A protein surface made mostly of loops and a short stretch of helix poses a mixed chemical problem. Prolines and valines lie close to charged and polar groups, and a partner must cover the former while compensating the latter for the water they lose. The target here, a bacterial CoA-binding domain-containing protein, presents such a surface to a 64-residue minibinder. Every structure and every effect on binding described below is predicted by computation, and none is measured.

The target sequence: MGKPTVAIIGASADRQKYGNKSVRAHLKQGYDVYPVHPTESSIEGLTAYPSLEQVPSKQLDRISVYVPPEVGIQLLEQIRNRGANEVWFNPGSESPDLLARAKELGLNVIQACSIIAIGESPSDHPE

The starting binder: SPKKIVKKAIKKYKEKGIPFKVAAKKVIKLMKKLGLSKKNIKRYLELLKAFWKNGDDDLLDYFP

Folding the sequences together gives this model.
Amino acid sequence: MGKPTVAIIGASADRQKYGNKSVRAHLKQGYDVYPVHPTESSIEGLTAYPSLEQVPSKQLDRISVYVPPEVGIQLLEQIRNRGANEVWFNPGSESPDLLARAKELGLNVIQACSIIAIGESPSDHPE
Amino acid sequence: SPKKIVKKAIKKYKEKGIPFKVAAKKVIKLMKKLGLSKKNIKRYLELLKAFWKNGDDDLLDYFP
């Protein structure tokens, strides 16, 4: 009955980017998907939100991160305040400093590809 | 606005191919001239490093 929920930080309208492929992959697998991007209002036909604070879900099963670690580190408070059962740092989004800070904040950190984890493949979501 | 001026300068420096070290000095000087706080300068320099590395204009939207 209840669909799993995911907020995608670094979601993109650019179908070449993994933040876009992740939106499409999670949609295919039946997630309620909340794209997060500071300036885009719509991504893949979904409402996009400028911050996690504006995402309308009460609790998220997953926050999946696709921004560089220099950006991610500046978003950790927002991620902590929003909360999620799992916080995924996809390849290229992690650094030792970021991960240490995230763990200090008590986040349930997972370092892996979110697309693979739900049984999808990035190559099956082309441009 | 002061932040808008800085972001336009950052984009221009990147387009001109100015090396990161040179661009960082110019950005610090500009931000100090415009009265932006030391905290904001530090945040901008971290994002500037990522911007030079990635080259993605989308990152300009993440500058606070």
């Amino acid at each position: 009955m209840g669909k799993p929920t995911v907020a995608i930080i670094g979601a993109s309208a650019d179908r070449q980017k993994y933040g876009n492929k992740s939106v499409r992959a999670h949609l295919k697998q039946g997630y309620d998907v909340y794209p997060v991007h500071p300036t885009e209002s719509s991504i893949e036909g979904l409402t996009a939100y400028p911050s996690l604070e504006q995402v309308p879900s009460k609790q998220l099963d997953r926050i999946s991160v696709y921004v560089p670690p220099e950006v991610g580190i500046q978003l950790l408070e927002q991620i902590r305040n929003r909360g999620a059962n799992e916080v995924w740092f996809n390849p290229g989004s992690e650094s030792p400093d970021l991960l240490a800070r995230a763990k200090e904040l008590g986040l349930n950190v997972i370092q892996a590809c979110s697309i693979i984890a739900i049984g999808e493949s990035p190559s099956d979501h082309p441009e | 606005s002061p932040k808008k001026i800085v972001k336009k300068a950052i984009k221009k420096y990147k387009e001109k191919g100015i090396p990161f070290k040179v661009a960082a000095k110019k950005v610090i000087k500009l931000m100090k001239k415009l009265g932006l706080s030391k905290k904001n300068i530090k945040r901008y320099l971290e994002l500037l490093k990522a911007f030079w590395k990635n080259g993605d204009d989308d990152l300009l939207d993440y500058f606070p």

Each variant carries one or more swaps in the binder and is compared with the parent, the best design up to that point. The first parent is the starting binder, which cannot be placed on the target with confidence.

The first swap, L47A, trims a leucine in the binder's third helix, whose partners are as yet undefined. It is expected to reduce affinity and is dropped. The variant has no reliable placement either, so no contacts explain the result.

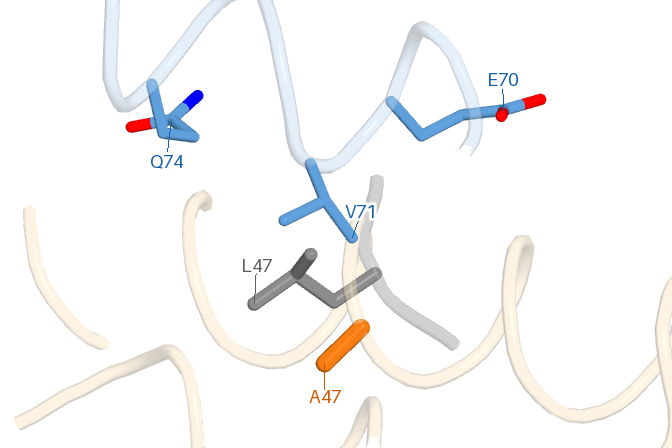
L47A is shown with the old side chain in gray, the new one in orange, and target residues Glu70, Val71 and Gln74 in blue. These views use one predicted model apiece and draw its polar contacts as dashes; only those that persist from model to model count as bonds in the text.

L47Q and D58Q put glutamine at that position and in the fourth helix, again replacing residues with no known partners. The pair is computed to be unfavorable, and the parent stays. The complex remains ill defined, and neither swap can be singled out.

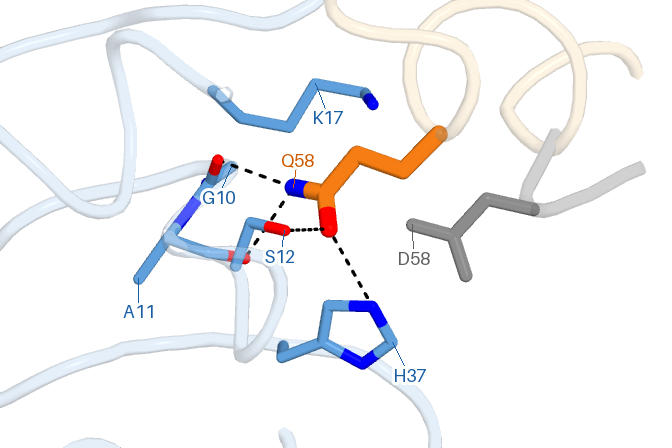
D58Q is shown with target residues Gly10, Ala11, Ser12, Lys17 and His37.

K53R exchanges a third-helix lysine, also without assigned contacts, for arginine. The variant is predicted to bind better and becomes the parent. The binder now takes a definite position, with its Arg53 in a salt bridge to the target's Glu70. Since the charge is unchanged, the benefit probably comes from the reach and hydrogen-bonding geometry of the guanidinium group, which pairs well with a carboxylate.

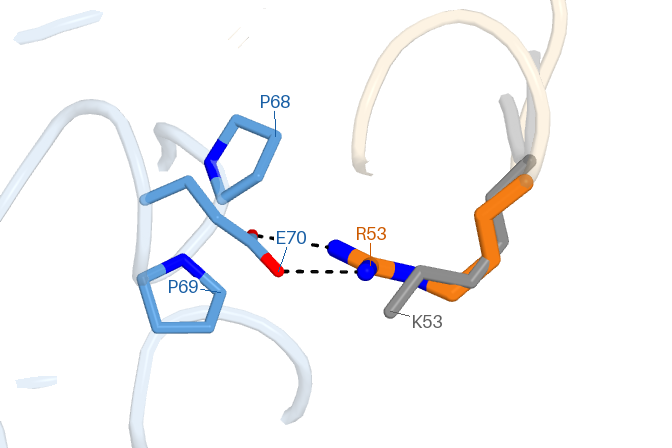
K53R is shown with target residues Pro68, Pro69 and Glu70.

L47G and D61Q alter a leucine now seen against the target's Glu70, Val71 and Gln74, and an aspartate that rests on target Pro38 and Thr39 and hydrogen bonds to the latter. The result is a large predicted loss, and both are discarded. The binder's placement becomes uncertain. Glycine removes packing surface and may loosen the helix, though the glutamine could contribute too.

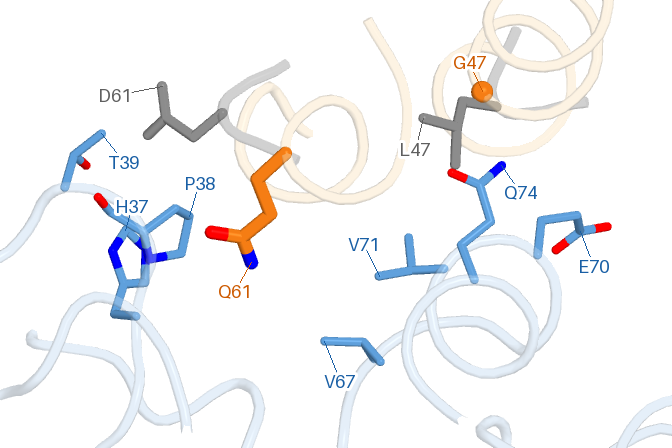
L47G and D61Q are laid onto the parent's pose, with target residues including Pro38, Thr39, Glu70, Val71 and Gln74.

D56Y places an aromatic ring in the loop between the third and fourth helices, where the binder's Asp56 forms a salt bridge with target Lys17. The swap is predicted to be very harmful and is rejected. No dependable arrangement of the complex remains, plausibly because tyrosine is bulky and cannot replace the charge pair.

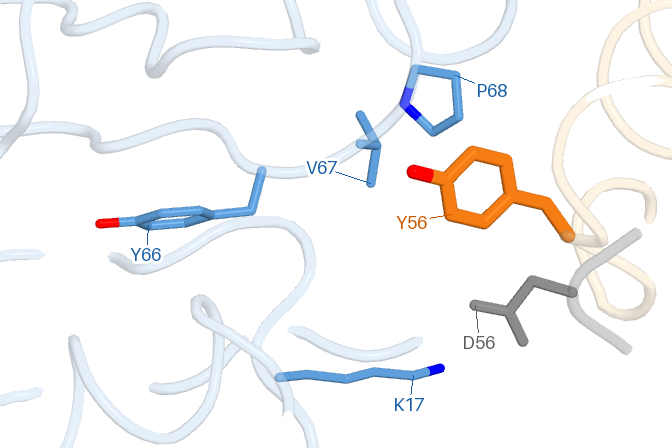
D56Y is laid onto the parent's pose, with target residues Lys17, Tyr66, Val67 and Pro68.

E46M and D58E replace a glutamate that only grazes the target's Glu70 and Gln74, and an aspartate that lies against target His37 and hydrogen bonds to it. Together they are expected to enhance affinity, and both are carried forward. The binder's Met46 settles against target Glu70 and Ile73, while its Glu58 hydrogen bonds to target Ser12 and His37 and forms a salt bridge with target Lys17. Methionine may relieve repulsion between acids, and the longer carboxylate appears to reach further into a polar cluster, but their contributions cannot be separated.

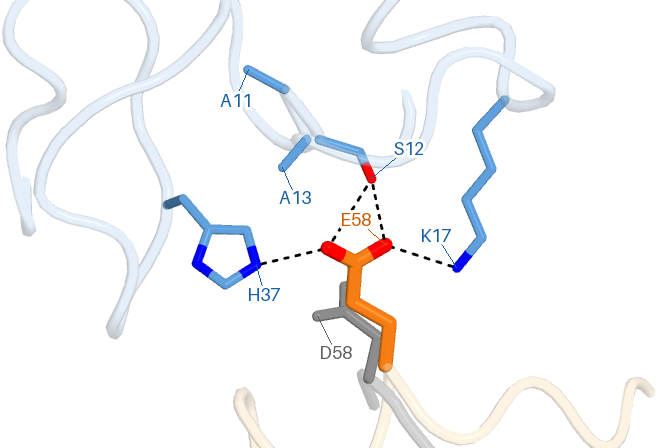
D58E is shown with target residues Ala11, Ser12, Ala13, Lys17 and His37.

L47F and D61E enlarge a leucine that now contacts the target's Glu70 and Val71, and an aspartate that contacts its His37 and Thr39. The combination is predicted to be harmless but no help, so the parent stands. The phenylalanine covers target Val71 and Gln74, the glutamate hydrogen bonds to target Thr39, and the binder's Ala50 picks up target Pro68. The new contacts seem to be worth about as much as the old.

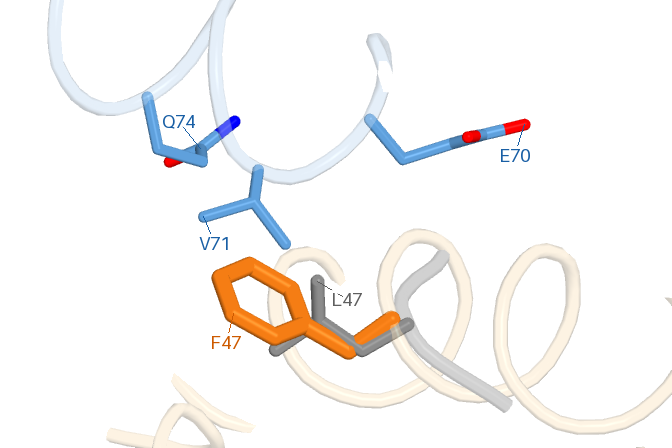
L47F is shown with target residues Glu70, Val71 and Gln74.

D61P and Y62F change neighbors in the fourth helix: the aspartate beside target His37 and Thr39, and a tyrosine nestled against target Pro38, Val67 and Val71. This variant is predicted to bind far worse and is set aside. It has no settled position on the target. Proline may distort the helix, but a role for the missing tyrosine hydroxyl cannot be excluded.

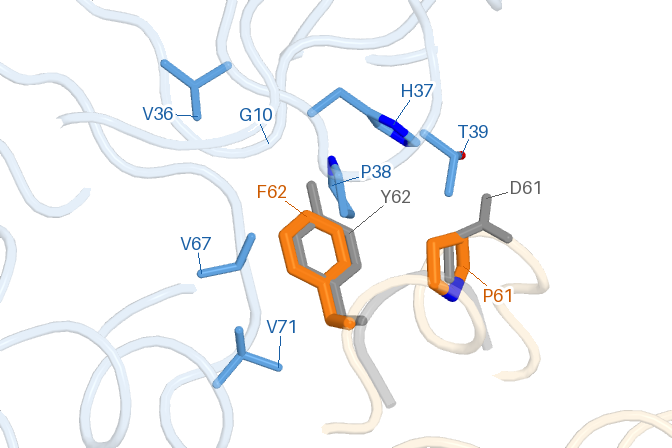
D61P and Y62F are shown with target residues including His37, Pro38, Thr39, Val67 and Val71.

L47K and A50S add polarity to the third helix, where the leucine meets target Glu70 and Val71 and the alanine also meets that glutamate. The pair is computed to be strongly unfavorable and is not kept. The interface can no longer be modelled reliably. Although lysine might complement the nearby acid, burying a charge and a hydroxyl beside nonpolar groups probably costs more than it returns.

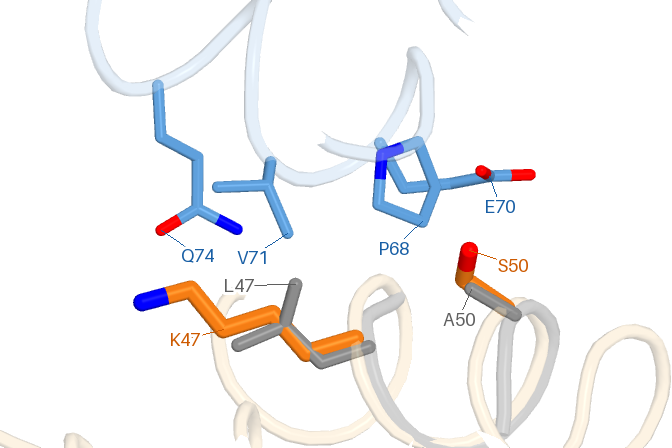
L47K and A50S are laid onto the parent's pose, with target residues Pro68, Glu70, Val71 and Gln74.

L59P replaces a fourth-helix leucine that leans on the target's Pro68. Affinity is expected to fall sharply, and the leucine stays. The variant lacks a well-defined binding mode. Proline has less nonpolar reach and no backbone amide hydrogen, so it may compromise both the contact and the helix.

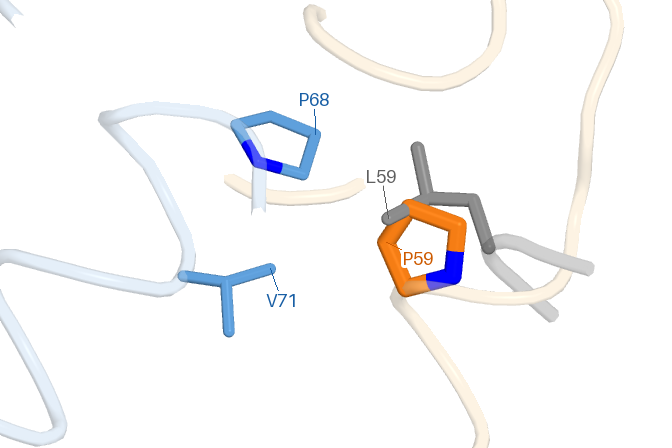
L59P is shown with target residues Pro68 and Val71.

R43K shortens a third-helix arginine that hydrogen bonds to target Gln74. Predicted binding is essentially unchanged, and the parent is retained. The lysine only brushes that glutamine, and the binder's Met46 loses touch with target Ile73, suggesting that these contacts are not decisive.

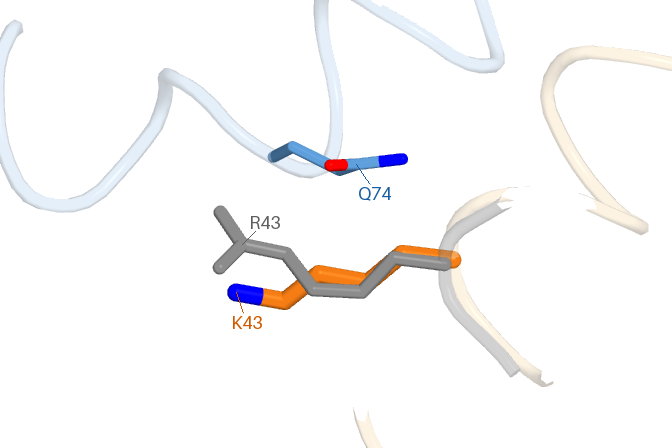
R43K is shown with target residue Gln74.

A50M puts a long side chain where the binder's alanine sits against target Glu70. A large predicted loss follows, and the swap is dropped. The binder cannot be positioned with any certainty. A likely explanation is that the helix approaches the target too closely here to accommodate methionine.

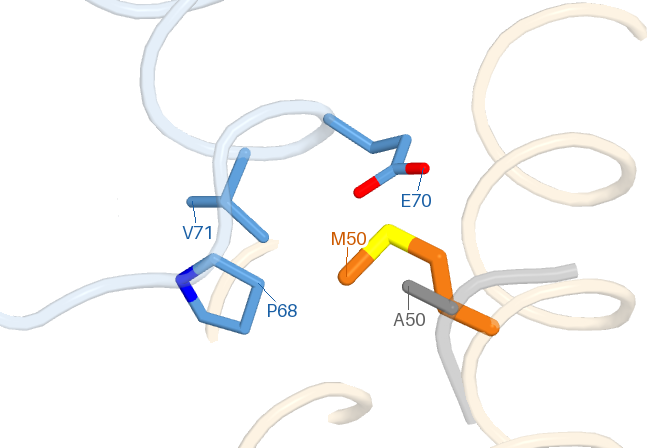
A50M is shown with target residues Pro68, Glu70 and Val71.

R53H substitutes histidine for the arginine paired with the target's Glu70. It is predicted to be very harmful, so arginine remains. The complex is again poorly defined. Histidine is short and mostly uncharged at neutral pH, and presumably cannot sustain the salt bridge. Taken with the original lysine, this suggests that both charge and shape matter.

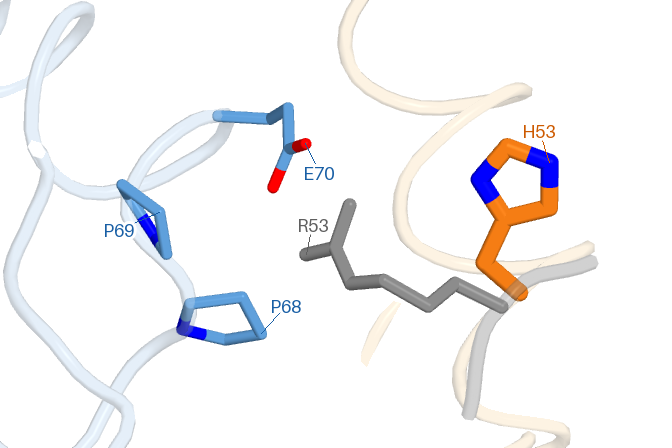
R53H is shown with target residues Pro68, Pro69 and Glu70.

I28K and R43K alter a second-helix isoleucine with no persistent target contact, and the arginine bonded to target Gln74. The pair is computed to be neutral and is not adopted. The binder's Lys28 likewise finds no lasting partner, while its Lys43 lies against that glutamine. Both positions appear to tolerate lysine.

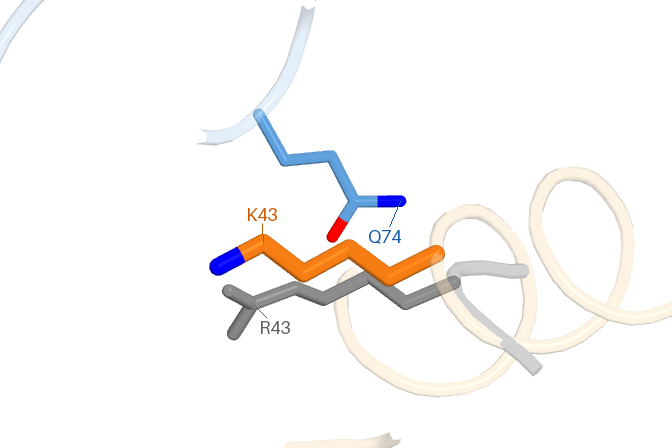
R43K is shown beside the target's Gln74.

D56Q and D61V neutralize the aspartate paired with target Lys17 and the one touching target His37 and Thr39. The variant is predicted to bind much worse, and the parent keeps both acids. No trustworthy placement emerges. Loss of the salt bridge would fit the D56Y result, although valine, a poor helix former, may share responsibility.

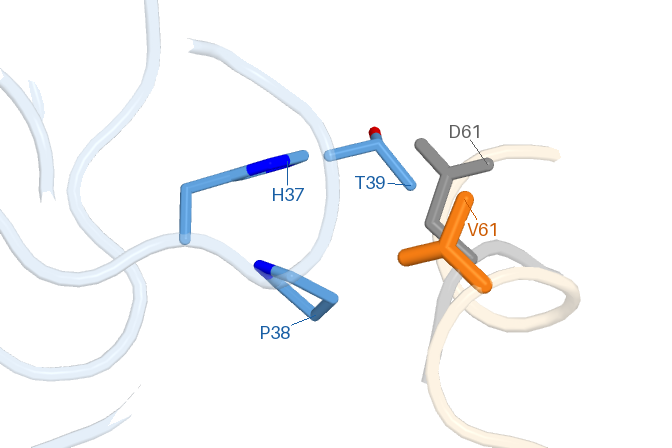
D61V is shown with target residues His37, Pro38 and Thr39.

N54E replaces an asparagine, late in the third helix, that makes only glancing contact with target Pro68. The swap is predicted to be helpful and passes into the parent. The binder's Glu54 now rests against the proline ring. With no new salt bridge apparent, the extra methylene may be what counts, although a longer-range effect of the charge is possible.

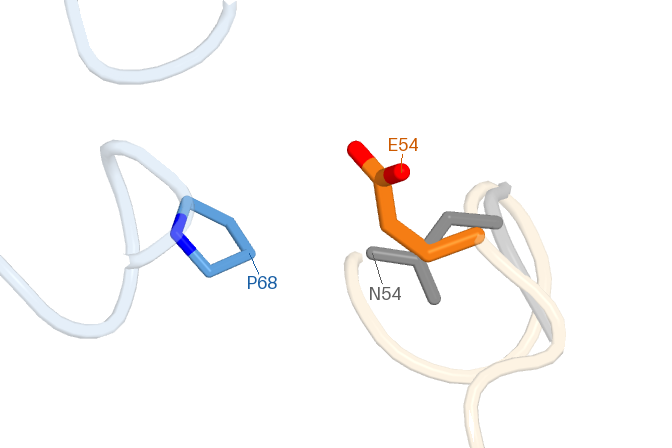
N54E is shown with target residue Pro68.

R43K and L47T change an arginine that in this parent just skims target Gln74, and the leucine lying on target Val71 and Gln74. The pair gives a predicted gain, and both are kept. The binder's Lys43 lies against that glutamine and its Thr47 hydrogen bonds to it. Binder Met46 now reaches the same residue, and binder Asp61 regains target Pro38. Because R43K alone is computed to be neutral in an earlier parent, threonine is the likelier contributor, but it is not tested separately.

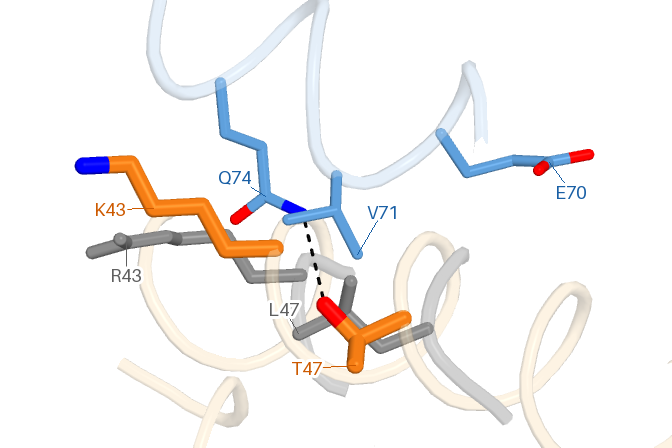
R43K and L47T are shown with target residues Glu70, Val71 and Gln74.

T47V and D57E replace the threonine bonded to target Gln74 and a fourth-helix aspartate with no consistent partner. They are expected to reduce affinity and are not retained. The valine makes only marginal contact with target Val71 and Gln74, the glutamate gains no steady partner, and binder Asp61 slips off target Pro38. Valine resembles threonine in shape but lacks its hydroxyl, which points to the lost hydrogen bond without ruling out an effect of D57E.

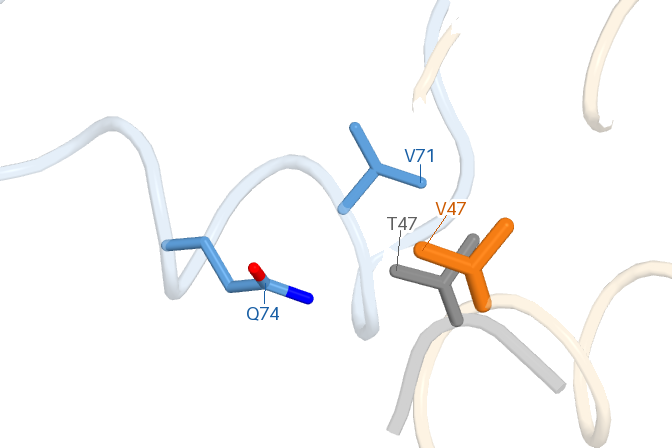
T47V is shown with target residues Val71 and Gln74.

The best design overall therefore carries R43K, E46M, L47T, K53R, N54E and D58E. It is predicted to bind far better than the starting binder, and its interface is modelled with confidence.

Its sequence: SPKKIVKKAIKKYKEKGIPFKVAAKKVIKLMKKLGLSKKNIKKYLMTLKAFWREGDDELLDYFP

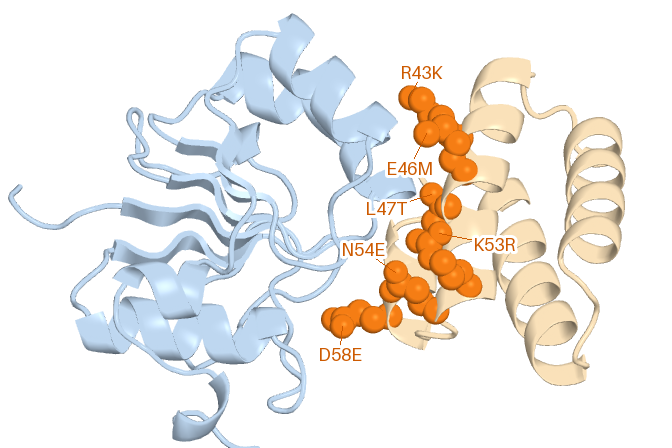
The whole final complex is shown with the target in pale blue, the binder in pale orange, and side chains that differ from the start as orange spheres.

For this target, the predictions favor complementary charges arranged around a small nonpolar patch. On the binder, that means arginine at position 53 for the target's Glu70, aspartate at 56 for its Lys17, and glutamate at 58 for its Ser12, Lys17 and His37. The binder's Ala50, Glu54 and Leu59 cover target Pro68, while its aromatic Tyr62 lies on target Pro38, Val67 and Val71. An acid at binder position 61 offers a hydrogen bond to target Thr39.

Along the target's helix, the favored combination is methionine at binder position 46 and threonine at 47, with lysine or arginine at 43, all gathered around target Gln74. Polarity alone does not seem sufficient at position 47, since the variants bearing glutamine or lysine there are predicted to bind worse. The preferences at 46, 47, 58, 61 and 62 rest largely on paired swaps and are less certain. The predictions argue most clearly against bulk at position 50, histidine at 53, loss of the acid at 56, and proline in the binder's fourth helix.